# Editing a nanobody against a bacterial DUF3892 protein

The nanobody covers a patch of beta strands and neighboring loops on its target, a bacterial DUF3892 domain-containing protein.

Target sequence: MAIRITCINKDNGFHENPNLAITHLGWIGEDGNTGKSTRLEIYNWIKNKKGEAYVADIYGNRAKVITAETYNGTQYLKTEADHSTKNNLLSLPECN

Starting nanobody: DVQLVESGGGLVQPGGSLRLSCAASGFISSIDIYGWFRQAPGKEREFIGAIFSGDNSTFYAVSVKGRFTISRDNSKNTLYLQMNSLRPEDTAVYYCAATRVTEAGGGGFKYWGQGTLVTVSS

The two are predicted to dock like this:
């Protein structure tokens, strides 16, 4: 089952990697269920439970959400779209 | 301030087809997701499928995949559910629903129509 990430919540901290600001991600599944989960819950679901997640832009382009770790071992999420720390997750609206 | 009105329900024989409509009105420019649900007597409401207003991507529940198609007519603010190869287990009240992506993360769809009855029987 795949989920589409539709919104995020961010902390107000300064982060060398801006993806670390993401605290929660809102999503909708192919079964119509919706949820909001922590970054670590989504990380573990993708990494350890073979979960599939993506984002999409207004033109229908999809980018796969993948797991990553910082040099110091902090677990985070990014899109597969490029090799930079920039990704489409940070462009999503804040969840309510 | 979003109103959804379903129509097109009725009696149809097994194997038949029916197209439901959902007219959307009010402040709909901010709506990101439209969906169809159904509820058979004595059962929980069941998700059928959804369409994203921004990219028109769709997805469907396994129970209806290949038989049901969701589409939109943006010029008329109307959502459609084309139902083919209907079976008696498709008998239900069908609801259209709408929500914003920022609202979906904690409680499902926010706006609901009144429902339209589809009965599949010989």
């Amino acid at each position: 089952m795949a989920i589409r990430i539709t919104c995020i919540n961010k902390d107000n901290g300064f982060h060398e990697n801006p993806n670390l600001a993401i605290t929660h991600l809102g999503w909708i599944g192919e079964d119509g269920n919706t949820g909001k989960s922590t970054r670590l819950e989504i990380y573990n679901w993708i990494k350890n439970k073979k979960g599939e997640a993506y984002v999409a832009d207004i033109y229908g382009n999809r980018a796969k959400v993948i797991t990553a770790e910082t040099y110091n071992g902090t677990q985070y999420l990014k899109t597969e779209a490029d090799h930079s720390t920039k990704n489409n997750l940070l462009s999503l609206p804040e969840c309510n | 301030d979003v109103q959804l009105v379903e129509s097109g329900g009725g009696l149809v024989q097994p194997g038949g087809s029916l197209r439901l409509s959902c007219a959307a009105s009010g402040f709909i420019s901010s709506i990101d997701i439209y969906g169809w649900f159904r509820q058979a007597p004595g059962k929980e409401r069941e998700f059928i499928g959804a369409i994203f207003s921004g990219d028109n991507s769709t997805f469907y529940a396994v129970s209806v995949k290949g038989r049901f198609t969701i589409s939109r007519d943006n010029s008329k603010n109307t959502l459609y559910l084309q139902m083919n190869s209907l079976r008696p287990e498709d008998t239900a009240v069908y609801y259209c629903a709408a929500t914003r992506v920022t609202e979906a993360g904690g409680g499902g769809f926010k706006y609901w129509g009144q429902g339209t009855l589809v009965t599949v029987s010989s």

Numbering runs sequentially along each chain, without an antibody scheme. Every structure and change in binding here is computed rather than measured. Each trial edits the working design, the best so far, and only improvements carry forward.

## D55K

How does D55K change affinity?

Prediction: Affinity falls. In CDR2, D55 forms a salt bridge with target R4 and rests against target I58. The variant cannot be placed reliably, but lysine plausibly repels the arginine.

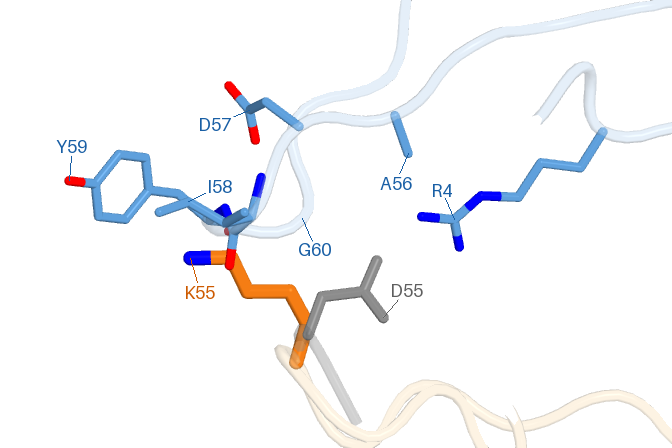
D55K near target R4 and I58, with the old side chain gray, the new one orange and target residues blue. Dashes in these pictures mark polar contacts in a single prediction; the text goes by what most predictions agree on, which may be fewer bonds.

## I33M/F52W

Would I33M/F52W outcompete the working design?

Prediction: No, plausibly it would lose. I33 in CDR1 grazes target I28, while F52 in CDR2 lies against target R4. Crowding is possible, but the variant's pose is uncertain and neither edit is isolated.

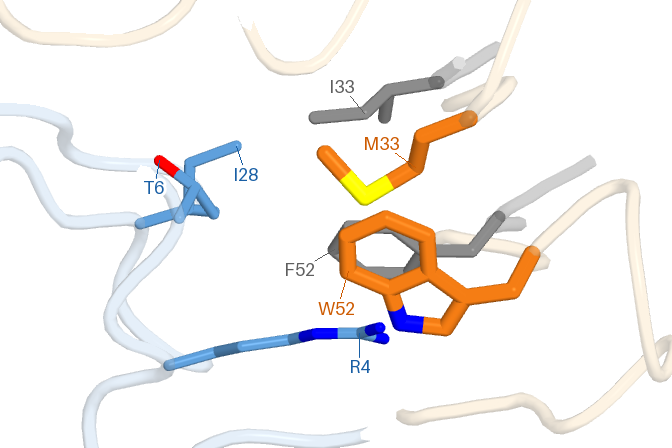
I33M/F52W near target R4, T6 and I28.

## D55G/G108R

Would D55G/G108R make the complex more or less stable?

Prediction: Less stable. Glycine cannot keep D55's salt bridge to target R4, and arginine adds bulk where G108's backbone, in CDR3, hydrogen-bonds to target T34. Either could matter; no dependable pose emerges.

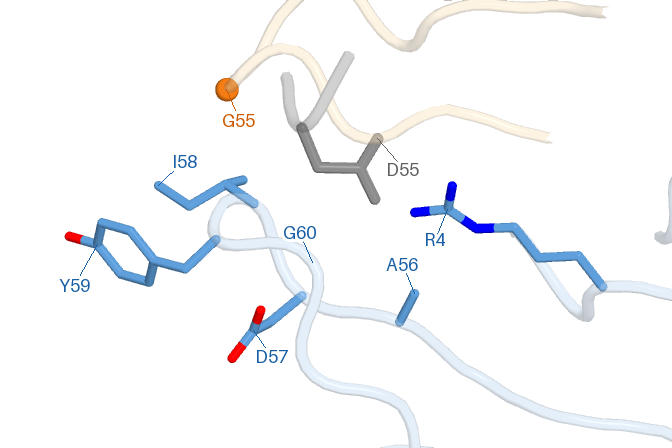
D55G near target R4 and I58.

## F52E

Is the F52E variant a tighter or looser binder?

Prediction: Looser. Glutamate might seem a natural partner for target R4, but the aromatic face of F52 apparently serves better. The new contacts are unresolved.

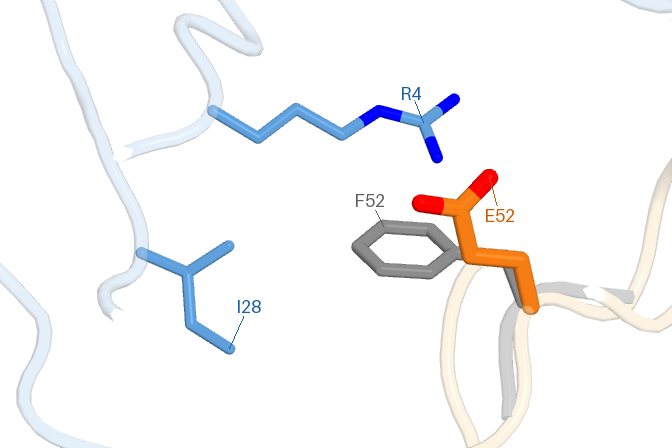
F52E near target R4 and I28.

## F59T/T102F

Does F59T/T102F enhance binding?

Prediction: No, it is greatly diminished. F59 in CDR2 covers target I28 and E30, while T102 in CDR3 brushes target E94, C95 and N96. Without a reliable pose, lost packing and added bulk are both suspects.

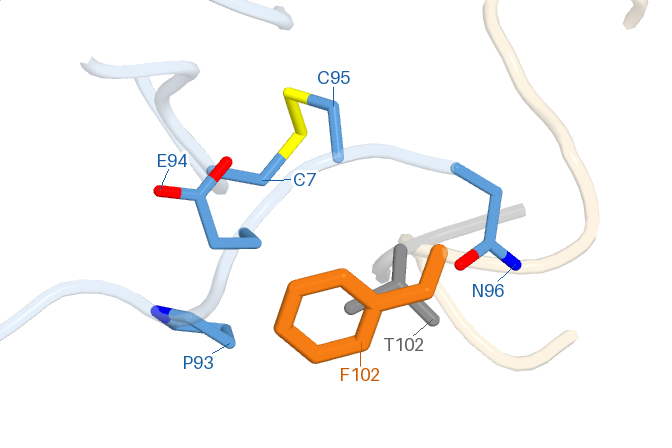
T102F near target E94, C95 and N96.

## G107K

What happens to affinity with G107K?

Prediction: Affinity rises, and the working design takes the edit. In CDR3, glycine's faint contact with target T34 gives way to lysine's faint contact with target N33, which does not explain the gain.

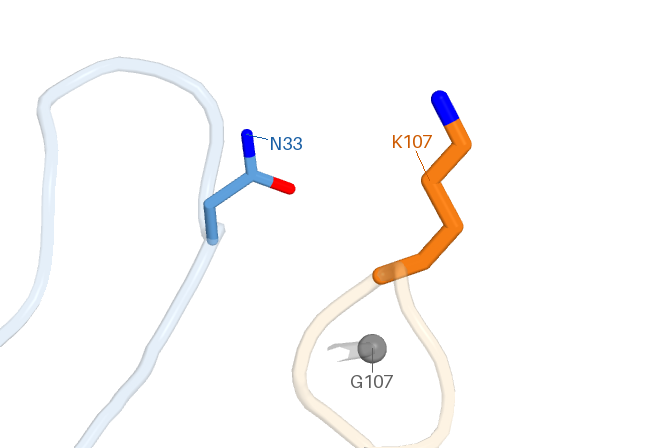
G107K near target N33.

## D55F/S57T

Would D55F/S57T beat the working design for the target?

Prediction: No, plausibly it would lose badly. D55 now only skims target I58, while S57 packs there and hydrogen-bonds to target R4. Bulkier replacements may disturb this arrangement, though their placement is uncertain.

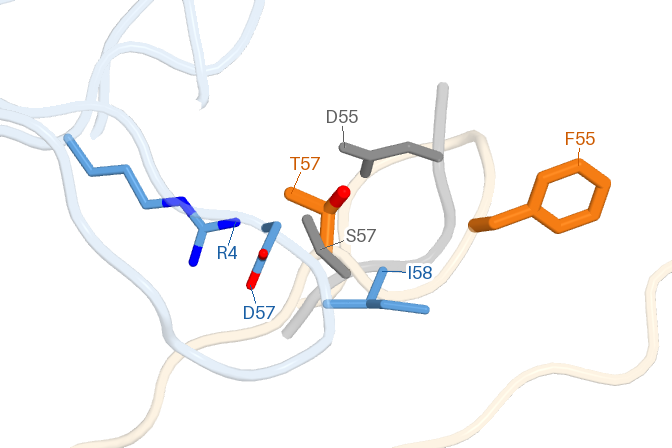
D55F/S57T near target R4, D57 and I58.

## S30Q/I33H

With S30Q/I33H, is the complex more or less stable?

Prediction: Much less stable. S30 rests on target N96 and bonds to it through the backbone, while I33 packs against target T34. Polar histidine may suit that packing poorly, but the edits come together and yield no trustworthy pose.

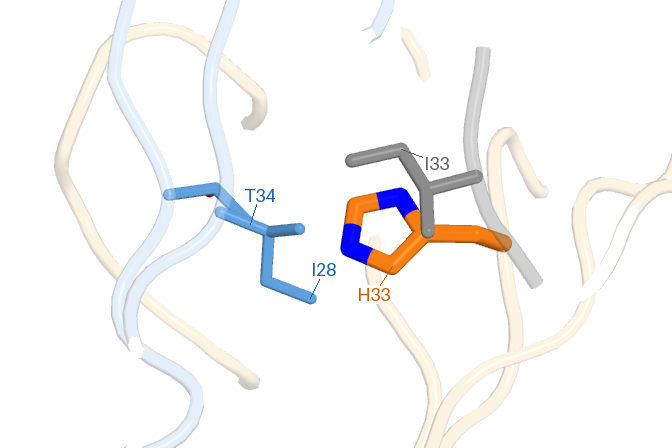
I33H near target I28 and T34.

## E103L

Does E103L make binding tighter or looser?

Prediction: Much tighter, and the edit is kept. E103 in CDR3 has no steady partner, whereas leucine lies against target K36, probably favoring the hydrocarbon stretch of that lysine. Binder R100 also gains contact with target N96.

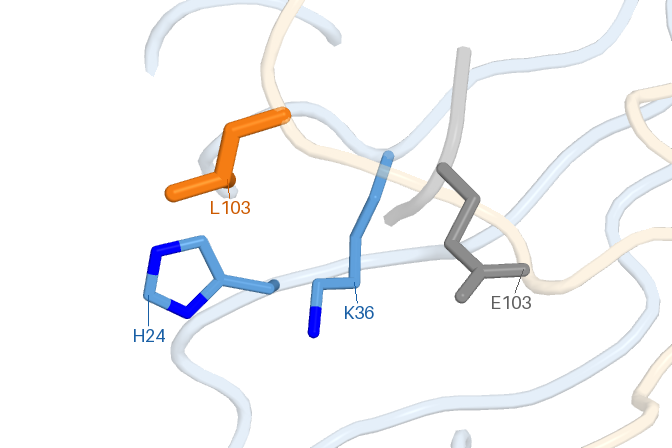
E103L near target H24 and K36.

## I33V/V101Y

Is binding enhanced by I33V/V101Y?

Prediction: Yes, enhanced, and both edits carry forward. V101 in CDR3 contacts target G26, K36 and C95; tyrosine spreads across target C7, G26, W27, T34 and G35 and hydrogen-bonds to target T6. The target's glycines plausibly leave room for the ring.

Meanwhile, the shorter V33 eases off target I28 and T34. Binder D32 and R100 lose contacts with target N96, as does binder F109 with target T34. This trial alone cannot divide the credit.

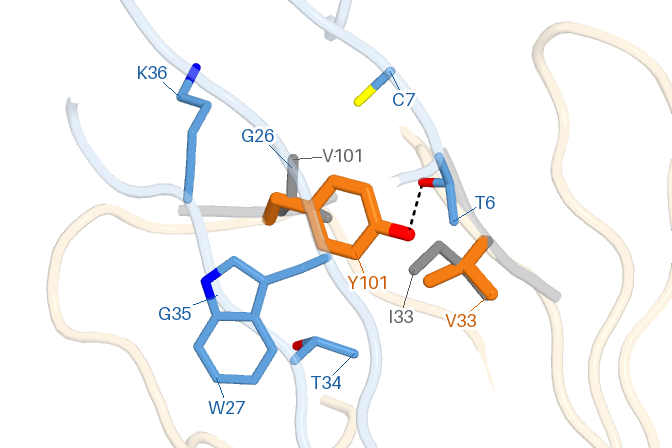
I33V/V101Y with target T6, G26, W27 and T34.

## F52W/T102D

How does affinity respond to F52W/T102D?

Prediction: Affinity falls sharply. Tryptophan keeps F52's packing against target R4, T6 and I28 and adds a hydrogen bond to that threonine. However, D102 loses T102's backbone pairing with target K36, and binder K107 loses a backbone bond to target T34. These losses may outweigh contacts gained elsewhere, though neither edit is isolated.

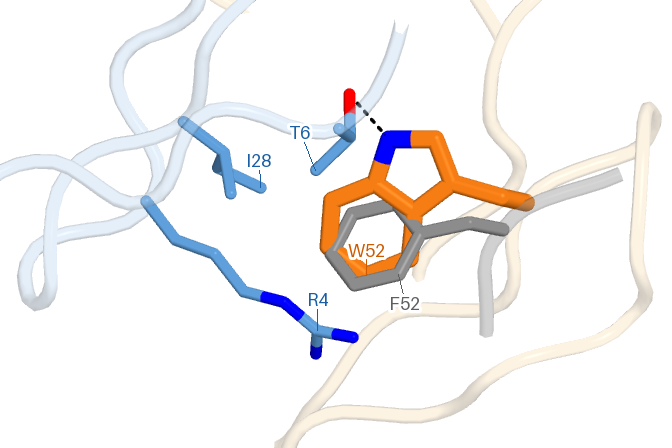
F52W near target R4, T6 and I28.

## T102S

Would T102S outcompete the working design?

Prediction: Plausibly not; they look evenly matched, so T102 stays. Its backbone bond with target K36 fades to serine's light contact with target G35 and K36. New packing, of binder R100 against target N96 and binder F109 against target T34, may compensate.

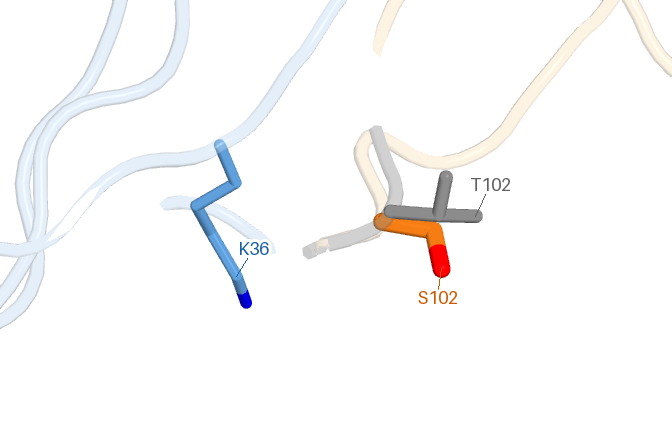
T102S near target K36.

## Y101M

Would Y101M leave the complex more or less stable?

Prediction: Less stable. Methionine still reaches target G26, W27 and T34, but loses target C7 and G35 and the hydrogen bond to target T6. A flexible chain seems a poor substitute for the broad ring.

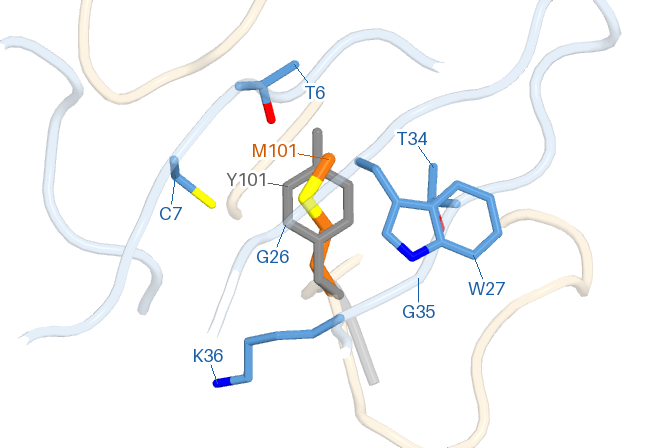
Y101M near target T6, G26, W27 and T34.

## G54N/N56G

Does the G54N/N56G variant bind more tightly or more loosely?

Prediction: Far more loosely. N54 settles against target P93, which G54 only grazes, while binder D55 loses that contact. Binder position 56 has no steady partner either way. The contacts explain little; moving a glycine may strain the CDR2 turn.

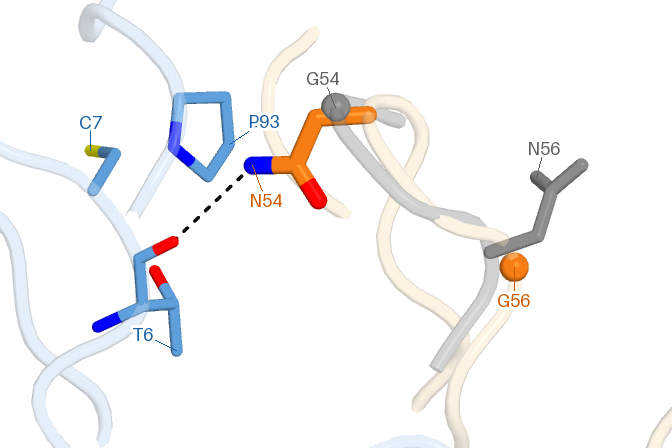
G54N/N56G with target T6, C7 and P93.

## Y101G/T102L

Does Y101G/T102L enhance binding?

Prediction: No, it is greatly diminished. Glycine removes the ring and its hydrogen bond to target T6, while leucine may upset T102's backbone pairing with target K36. No reliable pose distinguishes these effects.

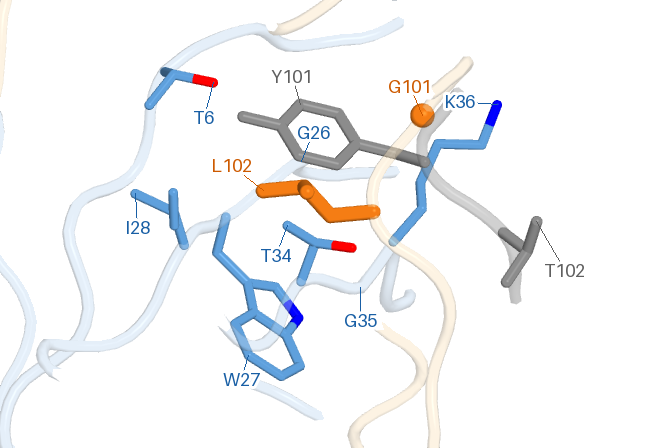
Y101G/T102L near target T6, G26 and K36.

## G106Q

What does G106Q do to affinity?

Prediction: Affinity holds steady, and G106 remains. Glycine's backbone pairing with target T34 becomes a glancing contact with target T34 and G35. Added packing by binder R100 and F109 may again offset the loss.

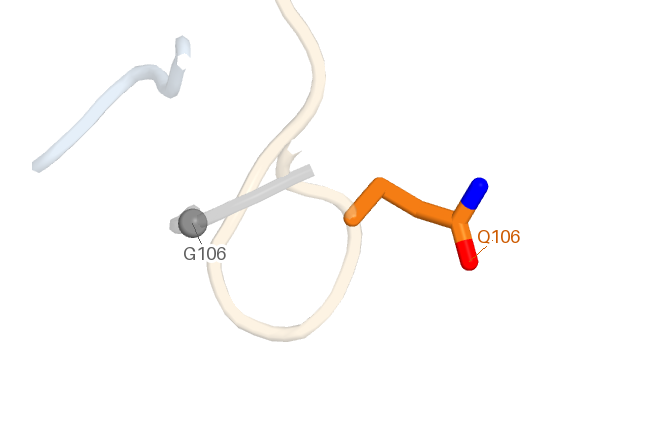
G106Q, with no target residue close enough to draw.

## I31L

Would I31L win a competition with the working design?

Prediction: Plausibly not; they look evenly matched, so I31 stays. Both residues make a backbone hydrogen bond to target N96, which probably depends little on side-chain branching.

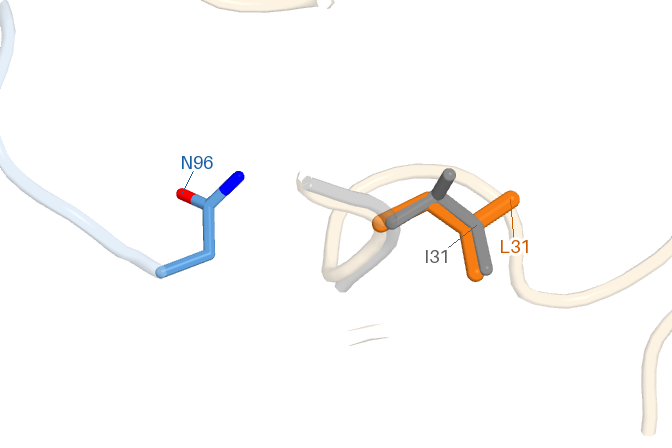
I31L near target N96.

## S29Y

If S29Y goes in, is the complex more or less stable?

Prediction: About equally stable, so S29 remains. Light contact with target N96 becomes a backbone hydrogen bond, apparently worth little at this edge of the interface.

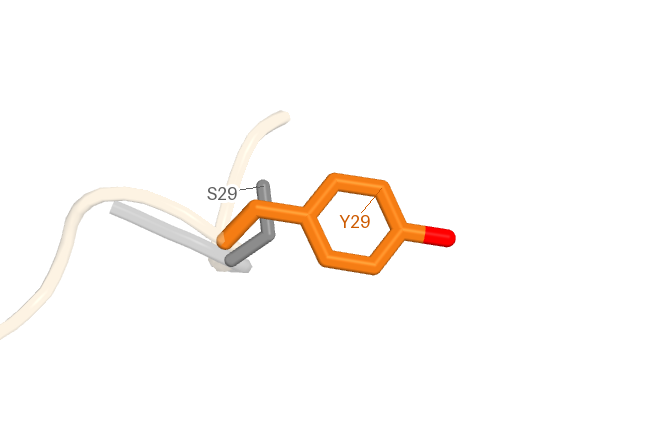
S29Y, with no target residue close enough to draw.

## Y101F

Is the Y101F variant a tighter or looser binder?

Prediction: Looser. Phenylalanine preserves the ring's packing and also reaches target K36, but cannot hydrogen-bond to target T6. Since only the hydroxyl is removed, that bond probably contributes.

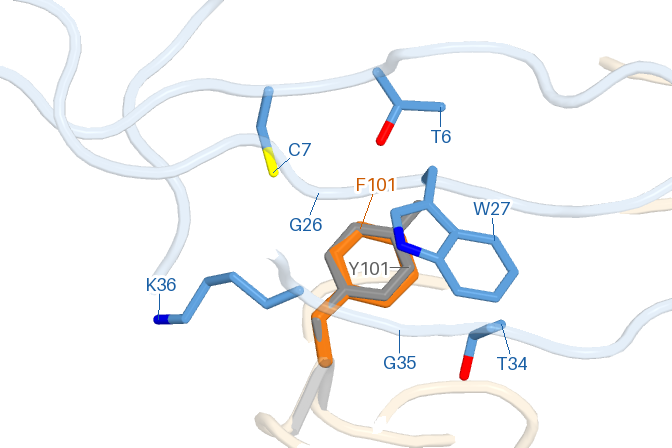
Y101F near target T6, G26, W27 and K36.

## The final design: I33V/V101Y/E103L/G107K

The best design overall carries these edits and is predicted to bind far better than the start, with a confidently modelled interface.

Final sequence: DVQLVESGGGLVQPGGSLRLSCAASGFISSIDVYGWFRQAPGKEREFIGAIFSGDNSTFYAVSVKGRFTISRDNSKNTLYLQMNSLRPEDTAVYYCAATRYTLAGGKGFKYWGQGTLVTVSS

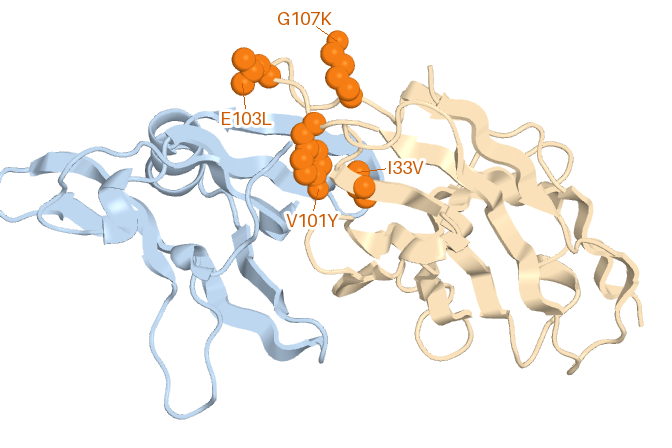
The final complex, with the target pale blue, the binder pale orange and the I33V/V101Y/E103L/G107K side chains as orange spheres.

## What this target wants from a binder

The predictions favor a CDR3 laid along the target's strand from T34 to K36, held by backbone hydrogen bonds from binder positions 102, 106 and 107. They prefer tyrosine at 101, with its ring over target G26 and G35 and its hydroxyl at target T6, and nonpolar leucine at 103 against target K36. Small threonine or serine suits binder position 102, and lysine beats glycine at 107 for unclear reasons.

Around target I28, the models favor aromatic packing from binder F52 and F59, joined by the untested framework residue F47. Binder S57 supplies a small hydrogen-bonding side chain for target R4, while CDR1 meets target N96 and tolerates the edits tried at 29 and 31.

The predictions argue against lysine at binder position 55, glutamate at 52, and removing the ring or hydroxyl at 101. Paired edits also caution, less directly, against tryptophan at 52, bulky or acidic residues at 102, and reshaping the CDR2 turn.